# Mutating a nanobody against ribosomal protein uL29

The target was large ribosomal subunit protein uL29 from Myxococcota.

Target sequence: MKPEDIRGNTVEELAVLEGDLRRRLWKARFDNHTNQLDDTSTIQKLRRDLARVKTILTERRVEAANKE

Starting nanobody (numbered sequentially, like the target): QVQLQESGGGLVQAGGSLRLSCAASGRTIEDYAMGWFRQAPGKEREFVATILWSGVPLYYTDSVKGRFTISRDNAKNTVYLQMNSLKPDDTAVYYCAASDDSLRNLRRPESYDYWGQGTQVTVSS

The two are predicted to dock like this:
Amino acid sequence: MKPEDIRGNTVEELAVLEGDLRRRLWKARFDNHTNQLDDTSTIQKLRRDLARVKTILTERRVEAANKE
Amino acid sequence: QVQLQESGGGLVQAGGSLRLSCAASGRTIEDYAMGWFRQAPGKEREFVATILWSGVPLYYTDSVKGRFTISRDNAKNTVYLQMNSLKPDDTAVYYCAASDDSLRNLRRPESYDYWGQGTQVTVSS
């Protein structure tokens, strides 16, 4: 599977993914704070994933603004 | 490491309803995006629906929109597919699947690492 597969999503789908990743990241941070997170690399993975989705959303917003 | 087992299939008349369940064991499903696929005889496995970690449905294939609802209950470690207004064209073996990478193309079966054995749904006219 290619990492670029998320670019095939619509803006609405990417927004859903962003919200899901934000909730997962909040939960992972909470679990880590309470010593309940088994794999601390989870937070870094979720941060990278969230950043990738946010970057693509920003690209789409810039593209839409340029077409006005 | 996650094991998935579907249930709830059977024979139903057109216009009827069924609810499929996908029970997980080995690991909690709260770390996975979950999907349903179906395969009719002589056809390739077809995407049906995807639900994200937080319980938000992400995708439905067009032919099931408004009729099928995907949901999850992380406390019971189970994913559901509520199928309403069933049609003979919905006849297939239905498979539950899990992916630990929600950034993959979750409409594709290749994006899922764990699969159930399938449950038969037959819709008679």

All structures and changes in binding described here were predicted by a computational model, and none was measured.

## Design 1: L52Y

L52Y reduced predicted binding, so the starting nanobody remained the template. In CDR2, L52 had rested against the target's V16, L17 and D20, a largely nonpolar stretch of helix well suited to leucine. The tyrosine variant could not be placed reliably on the target, possibly because its larger, hydroxyl-bearing ring fitted this spot poorly.

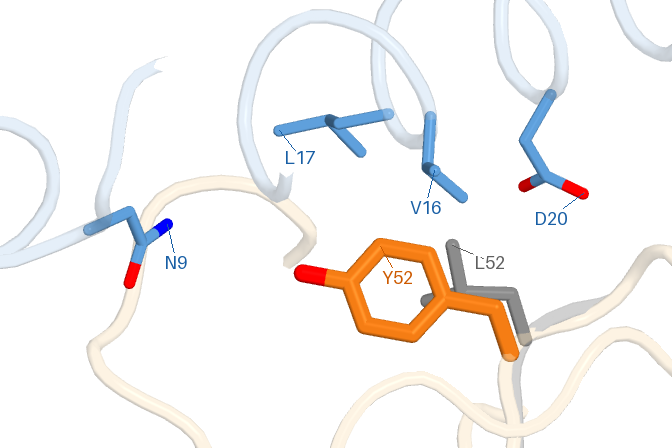
L52Y is shown with the old side chain in gray, the new one in orange, and target residues N9, V16, L17 and D20 in blue. These views use one predicted model apiece and draw its polar contacts as dashes; only those that persist from model to model count as bonds in the text.

## Design 2: E30L/W53D

With E30L/W53D, the modelled interface deteriorated, and the pair was dropped. E30 in CDR1 had only grazed the target's K27, while W53 in CDR2 had lain against its R24. The new pose was uncertain. Aspartate offered little nonpolar surface for the arginine side chain and might have been repelled by the target's D20, but neither mutation was tested alone.

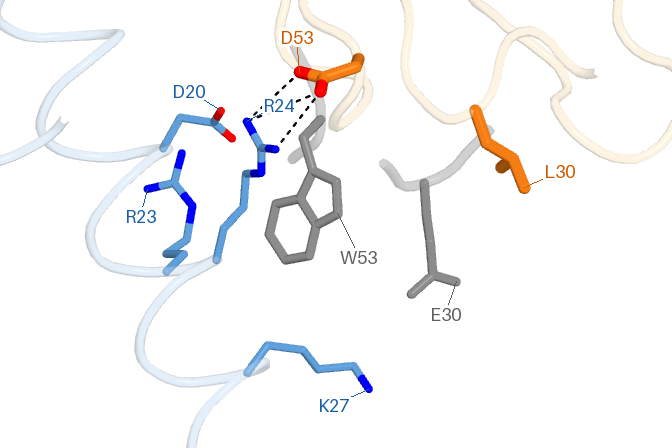
E30L and W53D are shown with target residues D20, R23, R24 and K27.

## Design 3: L52R/S54D

L52R/S54D reduced predicted binding and was discarded. The template's S54, in CDR2, had hydrogen-bonded to the target's D20 through both backbone and side chain. No dependable pose emerged for the variant. Aspartate would have put a negative charge beside D20, and arginine a positive one against the target's nonpolar V16 and L17; either could have been costly.

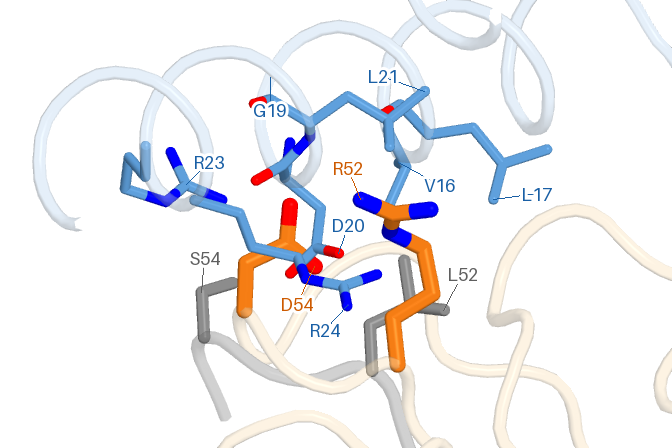
L52R and S54D, overlaid on the template's pose, are shown with target residues V16, L17, D20 and R23.

## Design 4: L103V/R107N

Predicted binding was greatly reduced by L103V/R107N in CDR3, and the template stayed as it was. L103 had nestled against the target's I6 and D49 and made a backbone hydrogen bond with I6, while R107 had formed a salt bridge with the target's E13. Valine shortened the first side chain and asparagine removed the second's charge. With no trustworthy pose, their effects could not be separated.

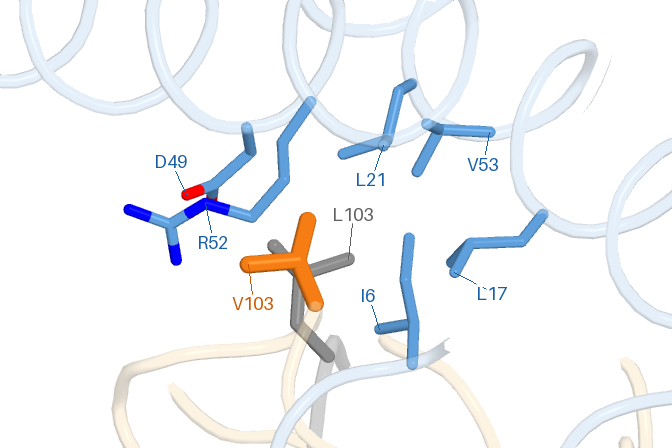
L103V is shown with target residues I6, L17, D49 and V53.

## Design 5: S102P/R107W

The modelled interface deteriorated sharply with S102P/R107W, which was set aside. S102 in CDR3 had only brushed the target's L17, L21 and R24, and the variant's placement was unresolved. Like asparagine, tryptophan at 107 could not form the salt bridge to target E13, suggesting that the charge mattered. Proline might also have distorted the loop just before the nanobody's L103.

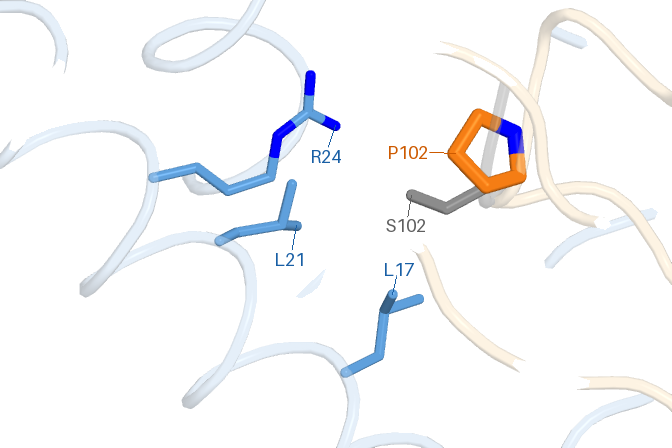
S102P is shown with target residues L17, L21 and R24.

## Design 6: S54T

S54T left predicted binding essentially unchanged and was not adopted. Threonine kept serine's backbone and side-chain hydrogen bonds to the target's D20, as expected of another small hydroxyl residue, and added close contact with target D20 and R24. Elsewhere, the nanobody's Y59 lost its hydrogen bond to target N9, which may have offset any gain.

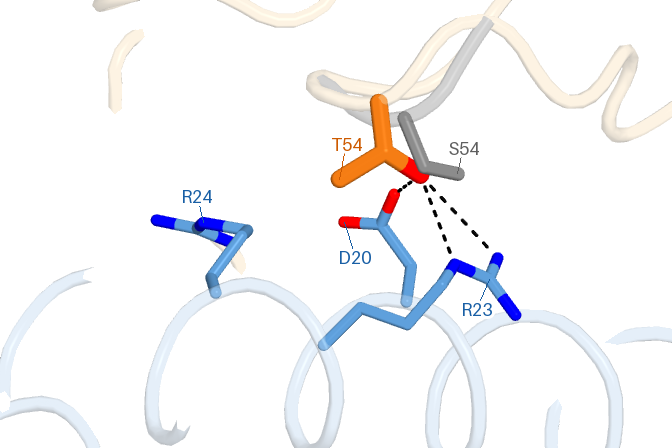
S54T is shown with target residues D20, R23 and R24.

## Design 7: S54W/Y59F

S54W/Y59F reduced predicted binding, and the template was kept. Y59 in CDR2 had hydrogen-bonded to the target's loop residue N9 and leaned on its E13. Both mutations removed a hydroxyl, and tryptophan added considerable bulk near target D20. The model could not settle on a pose, so lost hydrogen bonds and crowding both remained possible explanations.

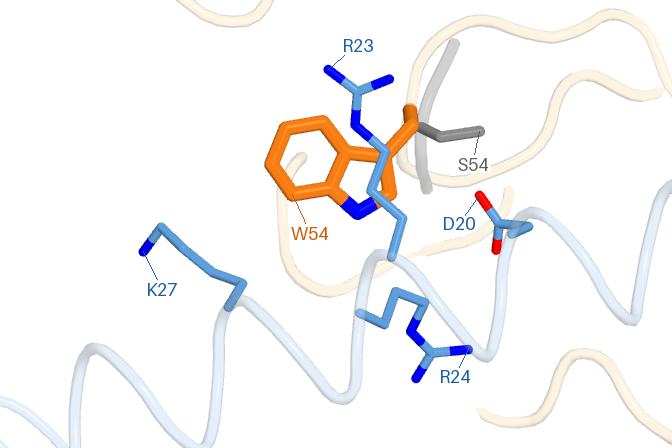
S54W is shown with target residues D20, R23, R24 and K27.

## Design 8: S54K/N105R

Under S54K/N105R, the modelled interface deteriorated, and the pair was not carried forward. N105 in CDR3 had sat against the target's D5, and S54 had bonded to its D20. Both mutations thus put a positive charge near an aspartate, yet no reliable pose resulted. Lysine may have been unable to reproduce serine's short-range hydrogen bonding, although the pair did not isolate that effect.

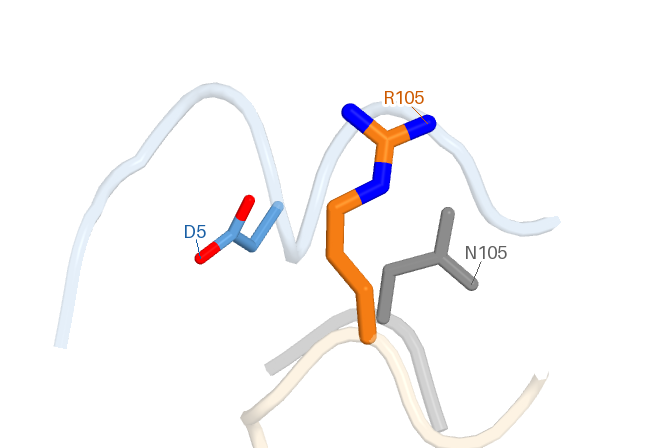
N105R is shown with target residue D5.

## Design 9: V56P

Predicted binding was about unchanged with V56P, so the starting nanobody stayed as the template. Valine in CDR2 had touched the target's V16, and proline did the same. Both side chains were compact and nonpolar, which probably explained why either suited this hydrophobic spot on the helix.

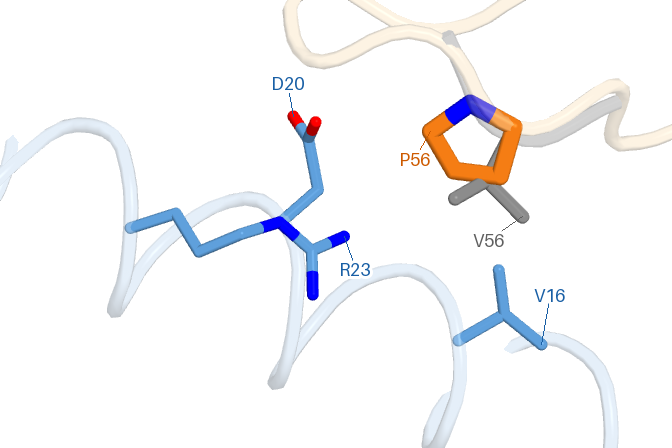
V56P is shown with target residues V16, D20 and R23.

## Design 10: W53P/N105R

W53P/N105R greatly improved predicted binding and became the new template. Proline preserved tryptophan's contact with the target's R24 despite being much smaller. R105 stayed against target D5 and added a salt bridge that neutral asparagine could not make, while the nanobody's L103 gained contact with target L17.

The salt bridge and a stiffer CDR2 were both plausible contributors, but their shares were unknown. Since N105R had also appeared in design 8, the loss there now seemed more likely to have come from S54K.

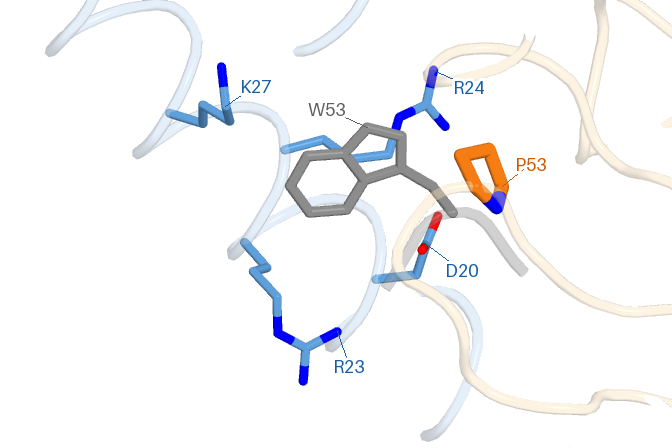
W53P is shown with target residues D20, R23, R24 and K27.

## Design 11: S102P/R105S

S102P/R105S sharply reduced predicted binding and was dropped. S105 made a hydrogen bond to the target's D5 in place of arginine's salt bridge and close fit. P102, like serine, only skimmed target L17 and R24, and a new salt bridge from the nanobody's D31 to R24 did not make up the loss. The contacts pointed toward position 105, but proline at 102 had now featured in two large declines and could also have contributed.

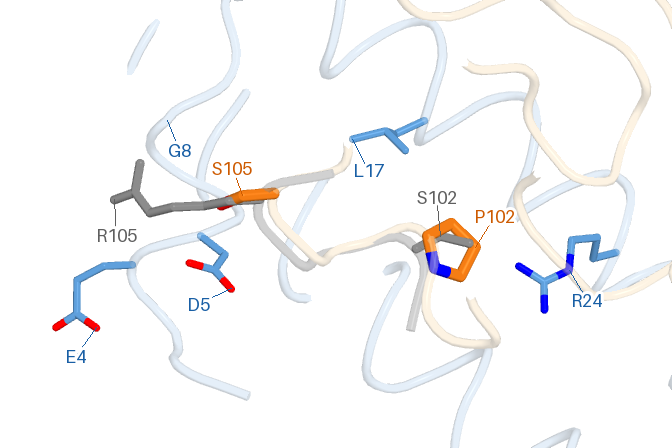
S102P and R105S are shown with target residues E4, D5, L17 and R24.

## Design 12: D31E/P53I

With D31E/P53I, the modelled interface deteriorated greatly, leaving design 10 as the template. D31 in CDR1 had been at the fringe of the target's R24, and glutamate made no consistent target contact. I53 still lay against R24, and the nanobody's S54 moved into closer contact with target D20. These small shifts did not explain so large a loss; proline's constraint on the backbone may have mattered, though D31E could not be excluded.

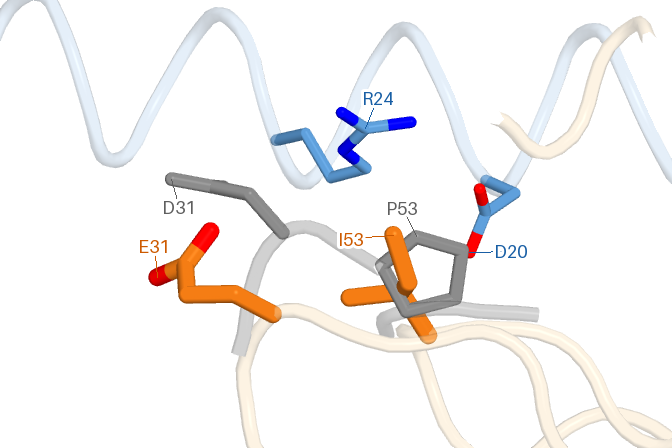
D31E and P53I are shown with target residues D20 and R24.

## Design 13: V56P

V56P, this time added to W53P/N105R, improved predicted binding and was carried into the template. Proline again touched the target's V16 just as valine had, so the contacts did not account for the gain. Because the same mutation had been neutral in design 9, its value appeared to depend on the background. Perhaps P56 and P53 together held CDR2 in a favorable shape.

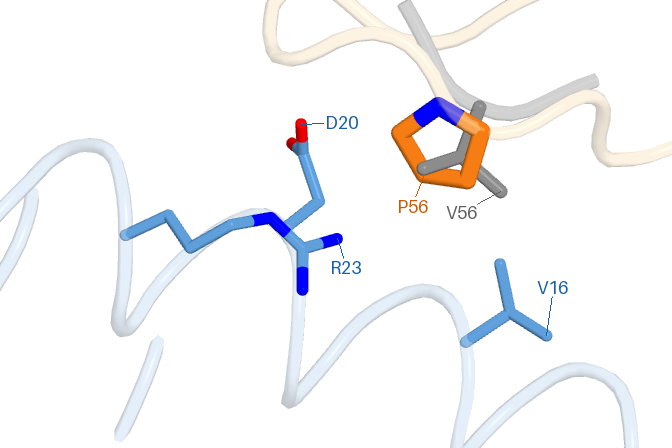
V56P is shown with target residues V16, D20 and R23.

## Design 14: Y59K

Y59K left predicted binding practically unchanged and was not retained. Lysine kept tyrosine's hydrogen bond to the target's N9 and its contact with target E13, and added a salt bridge to E13. The nanobody's R105 also gained a hydrogen bond to the backbone of target E4. The extra bonds brought no clear benefit, perhaps because they competed with water and required a flexible side chain to stay still.

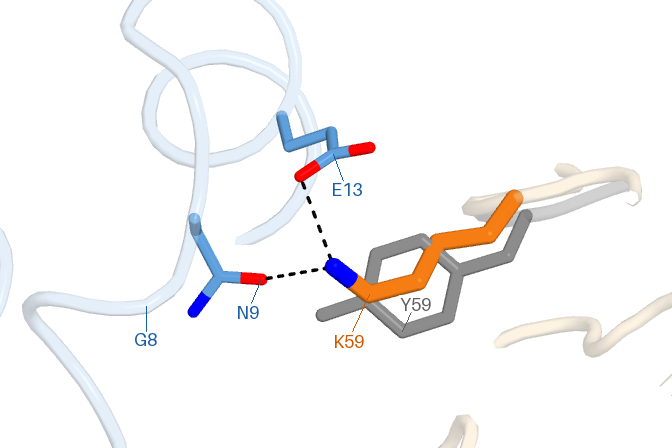
Y59K is shown with target residues G8, N9 and E13.

## Design 15: P53S

Predicted binding was greatly reduced by P53S, so proline stayed. Serine gave up proline's contact with the target's R24 and hydrogen-bonded to target D20 instead, while the nanobody's S102 lost a hydrogen bond to R24. This single mutation showed that P53 mattered in this template. As isoleucine had kept the R24 contact in a design that also fared poorly, proline probably supplied loop shape as well as nonpolar surface.

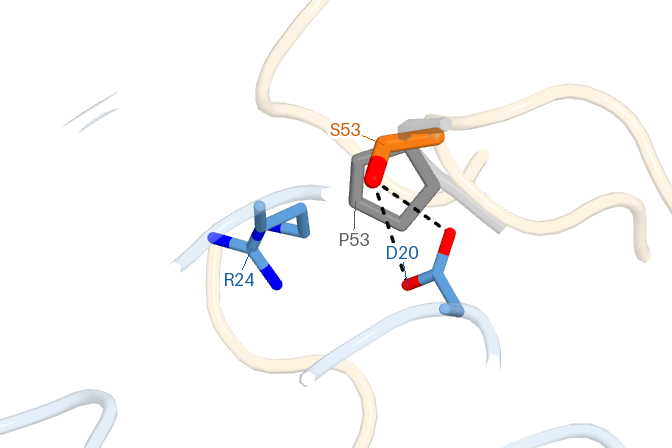
P53S is shown with target residues D20 and R24.

## Design 16: E30Y

With E30Y, predicted binding was about unchanged, and the template was kept. By this stage E30 formed a salt bridge with the target's K27. Tyrosine exchanged that for contact with target R24 and K27, whose long side chains could accommodate an aromatic ring. The two kinds of interaction appeared to be of similar value.

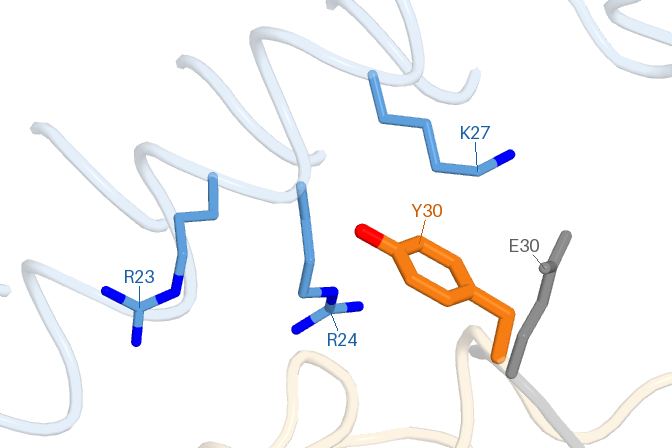
E30Y is shown with target residues R23, R24 and K27.

## The final nanobody

The best overall was design 13, carrying W53P/V56P/N105R. Its predicted binding was greatly improved over the starting nanobody's, and its interface was modelled with confidence.

Final sequence: QVQLQESGGGLVQAGGSLRLSCAASGRTIEDYAMGWFRQAPGKEREFVATILPSGPPLYYTDSVKGRFTISRDNAKNTVYLQMNSLKPDDTAVYYCAASDDSLRRLRRPESYDYWGQGTQVTVSS

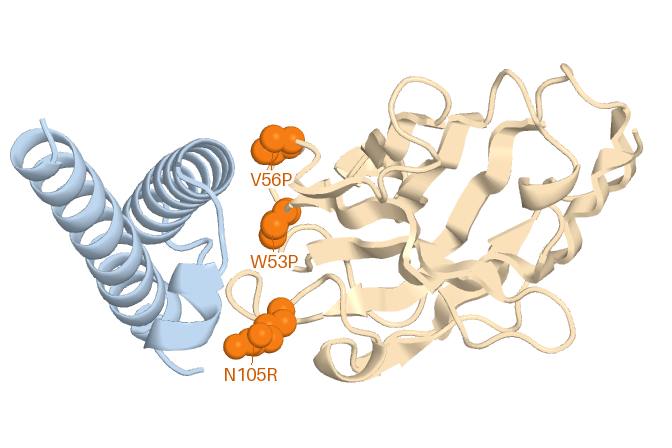
The whole final complex is shown with the target in pale blue, the nanobody in pale orange, and the side chains that differ from the start as orange spheres.

## What the predictions favored for this target

Along the target helix from E13 to R24, the predictions favored a compact, mostly nonpolar CDR2. The nanobody's L52 and L58 covered target V16 and L17, with P56 against V16 and P53 against R24. Proline at 53 had direct support from a single mutation, whereas proline at 56 helped only in the W53P/N105R background. Position 54 suited a small hydroxyl residue, serine or threonine, bonding to target D20; in the final model, S54 also bonded to target R23.

In CDR3, the favored pattern was a hydrophobic anchor with positive charges nearby. L103 sat among the target's M1, I6, L17, D49 and V53, while R105 and R107 paired with target D5 and E13, and S102 hydrogen-bonded to target R24. The evidence for these positions came entirely from paired mutations. The nanobody's D101 remained near the like-charged target D49, but no replacement was tested.

Other nanobody positions were more tolerant: 30 accepted glutamate or tyrosine, and 59 accepted tyrosine or lysine, with little change in predicted binding. The predictions argued most directly against tyrosine at 52 and serine at 53. With less certainty, they also disfavored charge at 52, bulk or charge at 54, other replacements for P53, proline at 102, a shorter side chain at 103, and removal of either arginine at 105 or 107.